# Mutations in a minibinder against a Brevundimonas DUF4325 protein

The surface covered by the binder was a patch of loops and short helical stretches on a DUF4325 domain-containing protein from Brevundimonas. The binder was a helical miniprotein of 65 residues. All structures and effects on binding described here were computational predictions, not measurements.

Target sequence: MTEVRLASTFSPYLGGRYREDGPWSGQEFREDFLVPWMTDAIREHQLLVLDLDGVAGVPSSFLEEAFGGLLRNTRWSIQQVRAVLKLKASDPDLWPYVKLADQFMSEAANRH

Starting binder sequence: SYSEEELKGFIQSIPGGLKSVVEDYIEKRDSGKLTEEVLAFLIAEYNKQYSILKDLIEAYIEVIQ

Predicted structure:
């Protein structure tokens, strides 16, 4: 199991959708961090746990590009992703973003 | 306890966060999902970005004094 705290490993302040929208974008996170981590986790049959605690805000475009984009830009099925990738937060204010990330993955998978 | 450079970088993320609210509004409107509940959520997300920017500017001012 690999557990990553986004606030410390990436940024406590998340940006917009694309790199051209500014730093810490969903595109940057997906390409430079999430895809490499997922590749290793799937290969090793290990859980990847993303902890959102400490993040100040989560733009919906960030989430859609990172997690919807994960399904759009890789060969992985949603079943493969869900078997490996878990999002968590202990702060209740962040729970809607955990749910929204999963919703974006489902929506991206359904548009094949 | 962030450096001046870190705070400048964090502030630079705000325009993308604000653009995200606009993108979500447009997407929800175009898909017929712009309910009053969704609109309230979007307003709250906009206000959160504004609050974060204010906090970061105040922290930045404190660091450069």
């Amino acid at each position: 199991m690999t557990e990553v705290r986004l606030a410390s490993t990436f940024s406590p302040y998340l940006g917009g959708r694309y790199r051209e929208d500014g730093p810490w974008s969903g595109q940057e996170f997906r390409e430079d961090f999430l895809v490499p981590w997922m590749t290793d986790a799937i290969r090793e049959h290990q859980l990847l746990v993303l902890d959102l605690d400490g993040v100040a805000g989560v733009p919906s475009s960030f989430l859609e590009e990172a997690f919807g984009g994960l399904l759009r830009n890789t060969r992985w099925s949603i079943q493969q992703v869900r078997a490996v990738l878990k999002l968590k937060a202990s702060d209740p204010d962040l729970w809607p973003y955990v749910k929204l990330a999963d919703q974006f993955m489902s929506e991206a998978a359904n548009r094949h | 306890s962030y450096s001046e450079e870190e705070l400048k970088g964090f502030i630079q993320s705000i325009p993308g966060g604000l653009k995200s609210v606009v993108e979500d509004y447009i997407e929800k409107r175009d898909s017929g999902k712009l309910t009053e509940e969704v609109l309230a959520f979007l307003i709250a997300e906009y206000n959160k970005q504004y609050s974060i920017l204010k906090d970061l500017i105040e922290a930045y001012i404190e660091v450069i004094q």

Each design was made from, and compared with, the baseline, meaning the best design up to that point. All mutations were in the binder.

## 1. Tyr2 to Val and Ser13 to Val

Tyr2, in the N-terminal loop, grazed the target's Pro12 and Tyr13. Ser13, in helix 1, lay at the margin of target residues Tyr13, Leu14, Gly15, Pro23 and Trp24. Together, the mutations appeared to disfavor predicted binding strongly, and neither was kept. The complex could not be modelled reliably, and the loss could not be assigned to either mutation.

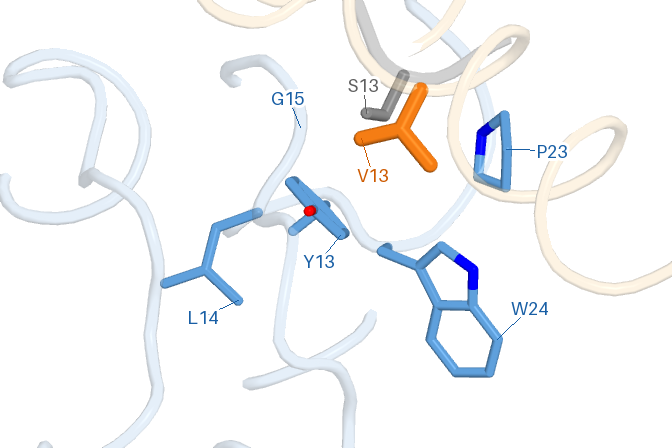
Ser13 to Val near target Tyr13, Leu14, Gly15, Pro23 and Trp24, with the old side chain gray, the new one orange and target residues blue. The close-ups each come from a single predicted structure, whose polar contacts are dashed; some don't hold up in repeat predictions, and the text doesn't count them.

## 2. Ser13 to Ala

Ser13 only skimmed the target loops around Gly15 and Trp24. In this model, alanine left the binder better at binding the target, and the design became the baseline. Ala13 packed against target Pro23 and Trp24, whose rings may suit a small methyl group better than a hydroxyl. The interface also shifted: binder Phe41 and Glu45 gained contacts around target Ser60, while binder Ser20 lost backbone hydrogen bonds and Glu23 lost its salt bridge.

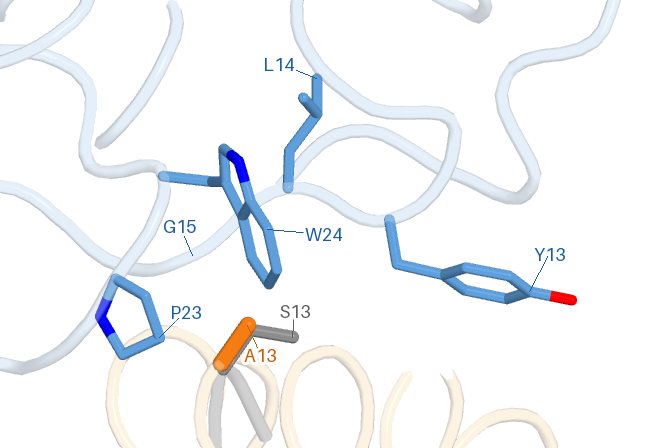
Ser13 to Ala near target Tyr13, Leu14, Gly15, Pro23 and Trp24.

## 3. Gly17 to Val and Gln49 to Phe

Gly17, in helix 1, made only glancing contact with target Gly15, Gly16 and Pro59, while Gln49, in helix 2, rested on Pro59. The predicted change in binding was an increase, and both mutations entered the baseline. Val17 packed on target Gly15 and Pro59, and Phe49 covered target Gly57, Val58 and Pro59. Glycines leave the backbone exposed, and the larger nonpolar groups probably filled space above it, although their separate contributions were unresolved.

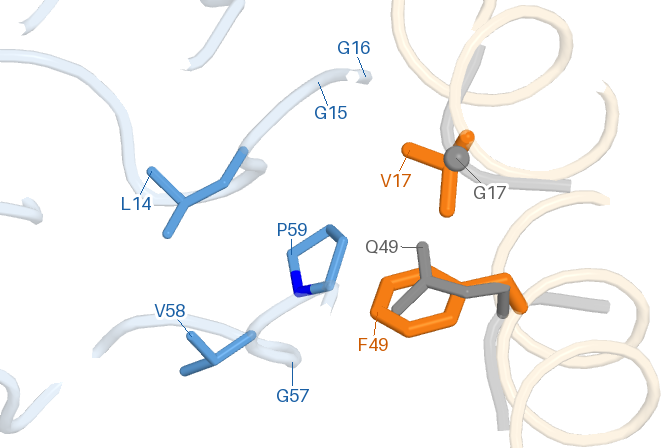
Gly17 to Val and Gln49 to Phe near target Gly15, Gly16, Gly57, Val58 and Pro59.

## 4. Ile14 to Val and Phe41 to Leu

Ile14, in helix 1, brushed target Leu14, and Phe41, in helix 2, lay against target Ser60. Taken together, the mutations appeared binding-neutral in the prediction and were not retained. Neither smaller residue kept a consistent target contact, though binder Glu45 now reached target Pro59. The lost contacts may have contributed little.

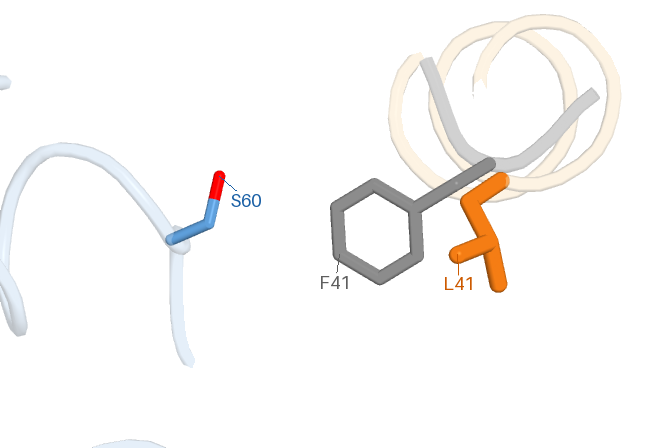
Phe41 to Leu near target Ser60.

## 5. Tyr2 to Leu

In the baseline, Tyr2 packed against target Pro12. In this model, leucine left the binder worse at binding, so tyrosine stayed. Leu2 had no persistent target contact, and binder Phe10 moved from target Pro12 and Trp24 toward Ala56. The tyrosine may have helped to seat this end of the binder.

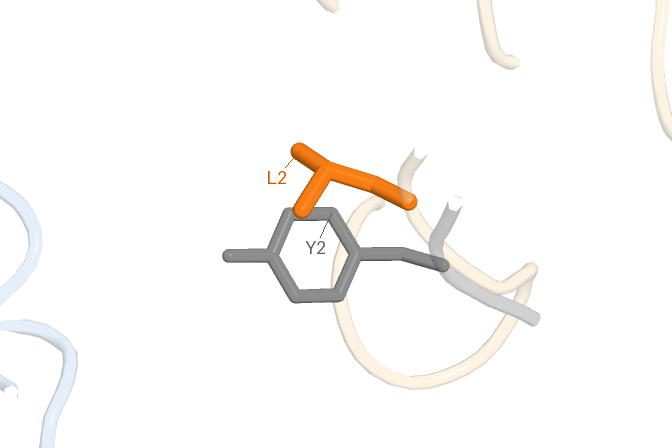
Tyr2 to Leu, with the old binder superposed on the new pose and no target residue close enough to draw.

## 6. Phe49 to Tyr

Phe49 lay across target Gly57, Val58 and Pro59. Predicted binding was essentially unchanged with tyrosine, and phenylalanine was retained. Tyr49 still packed on Gly57 and Pro59 and formed a hydrogen bond to the Val58 backbone. Either ring apparently served, perhaps because the new bond only repaid the cost of removing water from the hydroxyl.

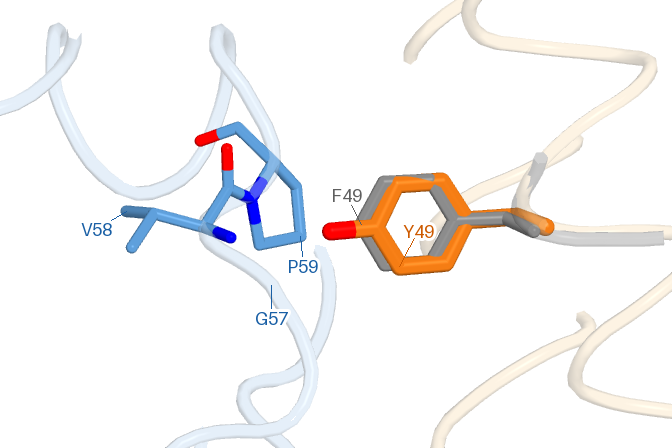
Phe49 to Tyr near target Gly57, Val58 and Pro59.

## 7. Phe10 to Met

Phe10, in helix 1, nestled against target Pro12, Tyr13 and Trp24. Taken on its own, methionine appeared to disfavor predicted binding and was discarded. Met10 touched target Tyr13 and Ala56 instead, while binder Tyr2 lost target Pro12 and binder Phe49 lost Gly57 and Val58. A flexible chain probably could not replace a flat ring among these cyclic side chains.

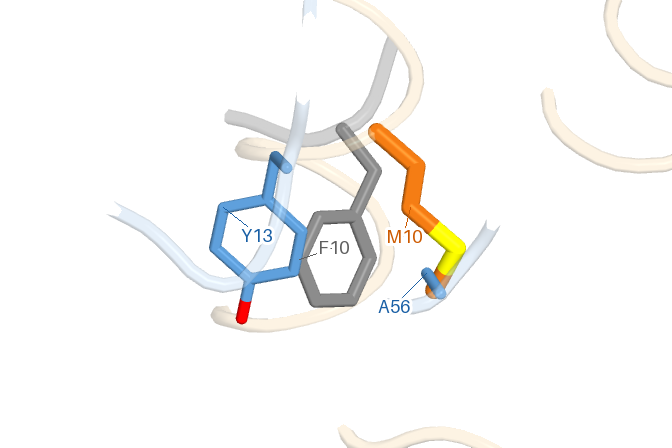
Phe10 to Met near target Tyr13 and Ala56, with the old binder superposed on the new pose.

## 8. Ser20 to Asn

Ser20, in helix 1, formed a hydrogen bond to the backbone of target Arg17. In this model, asparagine made the binder better at binding, and the design became the baseline. Asn20 kept that bond, added hydrogen bonds to target Asp21 and Ser61, and packed against Ser61. The longer polar side chain probably helped by bridging the Arg17 loop and Ser61.

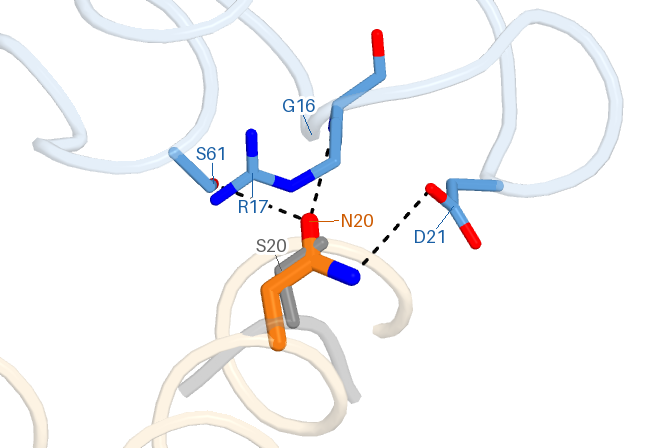
Ser20 to Asn near target Gly16, Arg17, Asp21 and Ser61.

## 9. Val21 to Ile

Val21, in helix 1, had no lasting contact with the target. Isoleucine produced no appreciable change in predicted binding and was not adopted. It also stayed clear of the target, which presumably left its extra carbon nothing to contribute.

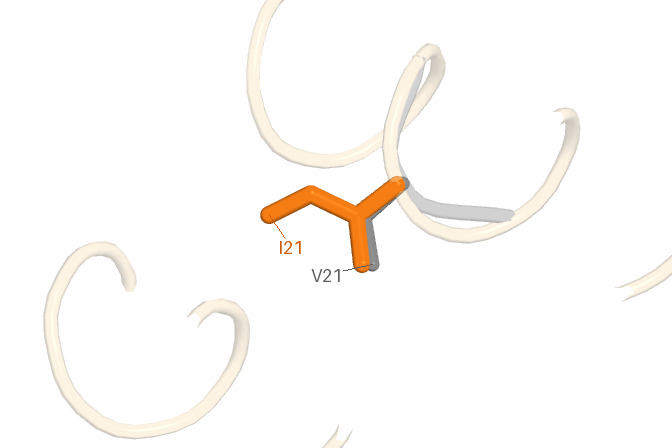
Val21 to Ile, with no target residue close enough to draw.

## 10. Gly9 to Ser

Gly9, in helix 1, lightly touched target Pro23 and Trp24. On its own, serine appeared binding-neutral in the model, and the baseline stood. Ser9 formed a hydrogen bond to Trp24, while binder Asn20 lost its bond to target Asp21. A bond at this edge may have been worth little more than one to water.

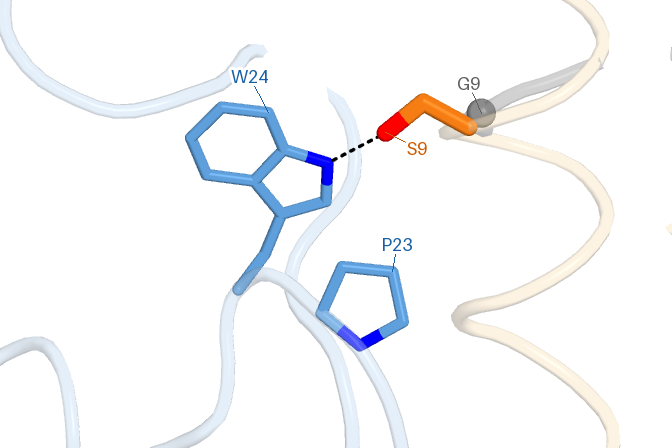
Gly9 to Ser near target Pro23 and Trp24.

## 11. Phe49 to Leu

The ring of Phe49 covered the target loop from Gly57 to Pro59. In this model, leucine left the binder far worse at binding and was rejected. No reliable bound arrangement emerged, so the cause could not be read from contacts. Since tyrosine, and earlier glutamine, had been accommodated, branched leucine may have fitted this loop poorly despite being hydrophobic.

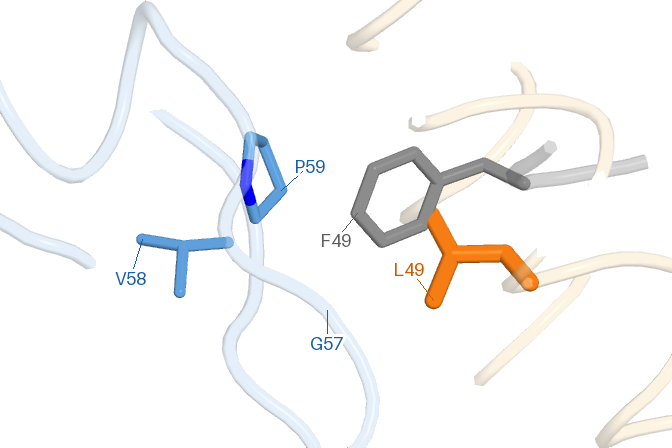
Phe49 to Leu near target Gly57, Val58 and Pro59.

## 12. Phe10 to Tyr and Gln12 to Glu

Phe10 contacted target Pro12, Tyr13 and Trp24, and Gln12, also in helix 1, leaned on target Pro23. The predicted change in binding was negligible, and neither mutation was carried forward. Both new residues kept the same partners, although binder Asn20 lost its bond to target Asp21. Preserving the aromatic ring probably preserved the fit at position 10.

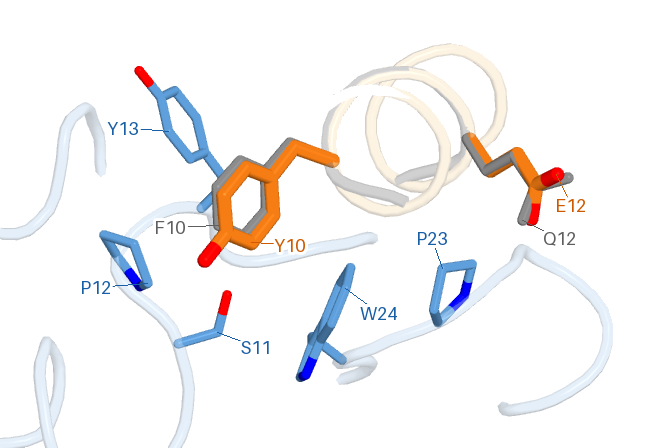
Phe10 to Tyr and Gln12 to Glu near target Pro12, Tyr13, Pro23 and Trp24.

## 13. Gln12 to Thr and Asn20 to Asp

Gln12 rested on target Pro23, while Asn20 formed hydrogen bonds to target Asp21, Ser61 and the Arg17 backbone. Jointly, the mutations appeared neutral for predicted binding and were not kept. Thr12 still touched Pro23. Asp20 retained the Arg17 and Ser61 bonds but placed a negative charge near Asp21 without bonding to it. The bridge from Arg17 to Ser61 thus seemed more important than the Asp21 bond, unless threonine masked a loss.

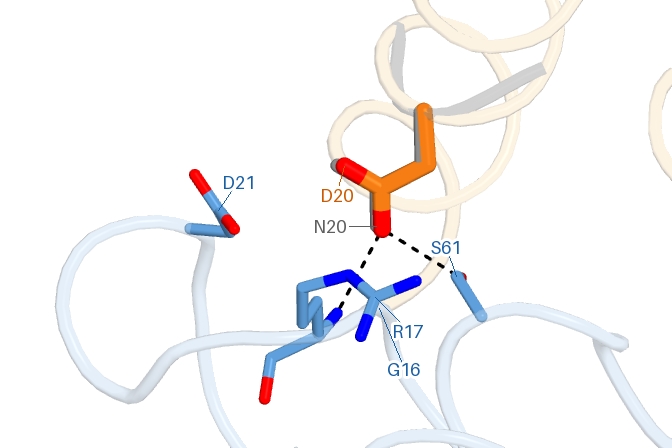
Asn20 to Asp near target Gly16, Arg17, Asp21 and Ser61.

## 14. Phe10 to Ile

Phe10 spanned target Pro12, Tyr13 and Trp24. In this model, isoleucine left the binder worse at binding, and the baseline was unchanged. Ile10 reached Tyr13 and Trp24 but not Pro12. Binder Tyr2 also lost Pro12, and binder Ile52 lost target Tyr13 and Ala56, suggesting that the ring had supported the surrounding packing.

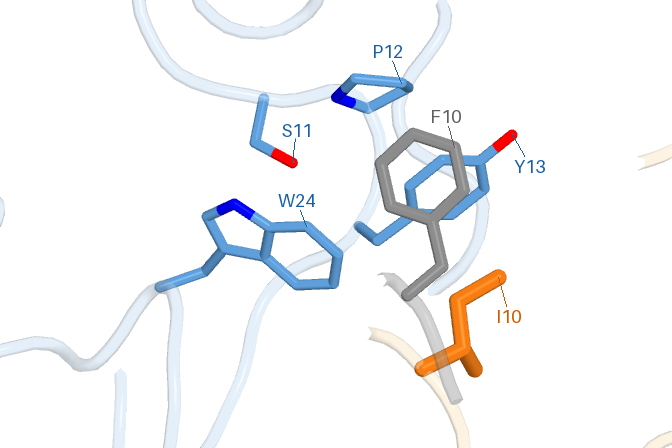
Phe10 to Ile near target Ser11, Pro12, Tyr13 and Trp24.

## 15. Tyr2 to Phe and Leu56 to Lys

Tyr2 packed on target Pro12 and Tyr13, and Leu56, in helix 2, also lay against Tyr13. Predicted binding showed a large decrease, and both mutations were dropped. Phe2 touched only Tyr13, Lys56 made no stable target contact, and binder Ile52 lost target Tyr13 and Ala56. A charged residue may have disrupted the nonpolar cluster around Tyr13, but the missing hydroxyl at position 2 could also have mattered.

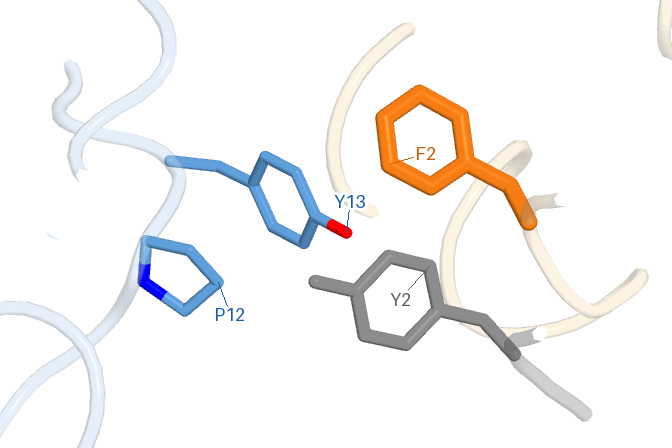
Tyr2 to Phe near target Pro12 and Tyr13.

## 16. Phe10 to Val

Phe10 sat among the rings of target Pro12, Tyr13 and Trp24. Taken on its own, valine appeared to disfavor predicted binding and was not kept. Val10 retained Tyr13 and Trp24, but neither it nor binder Tyr2 reached Pro12. The same had happened with methionine and isoleucine, suggesting that this site needed the breadth of an aromatic ring.

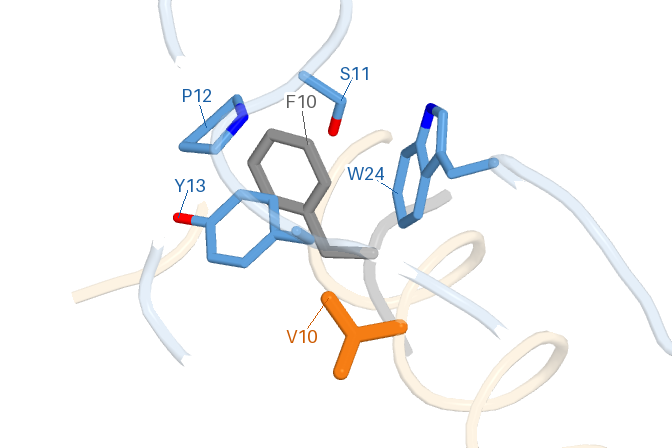
Phe10 to Val near target Ser11, Pro12, Tyr13 and Trp24.

## The resulting binder and the preferences of the target

Design 8 was the best overall, carrying Ser13 to Ala, Gly17 to Val, Ser20 to Asn and Gln49 to Phe. It was predicted to bind far better than the starting design, with a confidently modelled interface.

Final binder sequence: SYSEEELKGFIQAIPGVLKNVVEDYIEKRDSGKLTEEVLAFLIAEYNKFYSILKDLIEAYIEVIQ

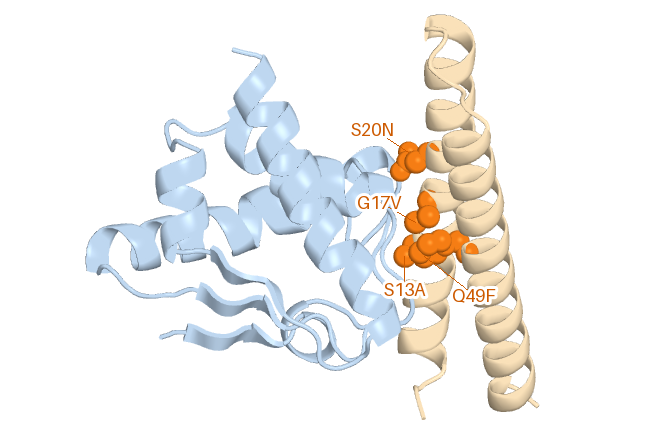
The final complex, with the target pale blue, the binder pale orange and side chains that differ from the start shown as orange spheres.

The predictions favored an aromatic ring at binder position 10, against target Pro12, Tyr13 and Trp24, flanked by binder Tyr2, Ile52 and Leu56. They favored a second ring, Phe or Tyr, at position 49, over target Gly57 to Pro59. Small, nonpolar alanine suited position 13 beside target Trp24, and valine at position 17, introduced only alongside Phe49, covered target Gly15 and Pro59.

At position 20, the predictions favored a polar side chain able to link the target's Arg17 backbone with Ser61. Binder Lys19 and Asp24 formed salt bridges with target Asp21 and Arg17, respectively, and binder Glu45 bonded to target Ser60, but none of these was tested by mutation.

The predictions disfavored aliphatic replacements for the rings at binder positions 2, 10 and 49, as well as the pairings of Val2 with Val13 and Phe2 with Lys56. The changes tried at positions 9, 12, 14, 21 and 41, some only in pairs, brought no predicted gain.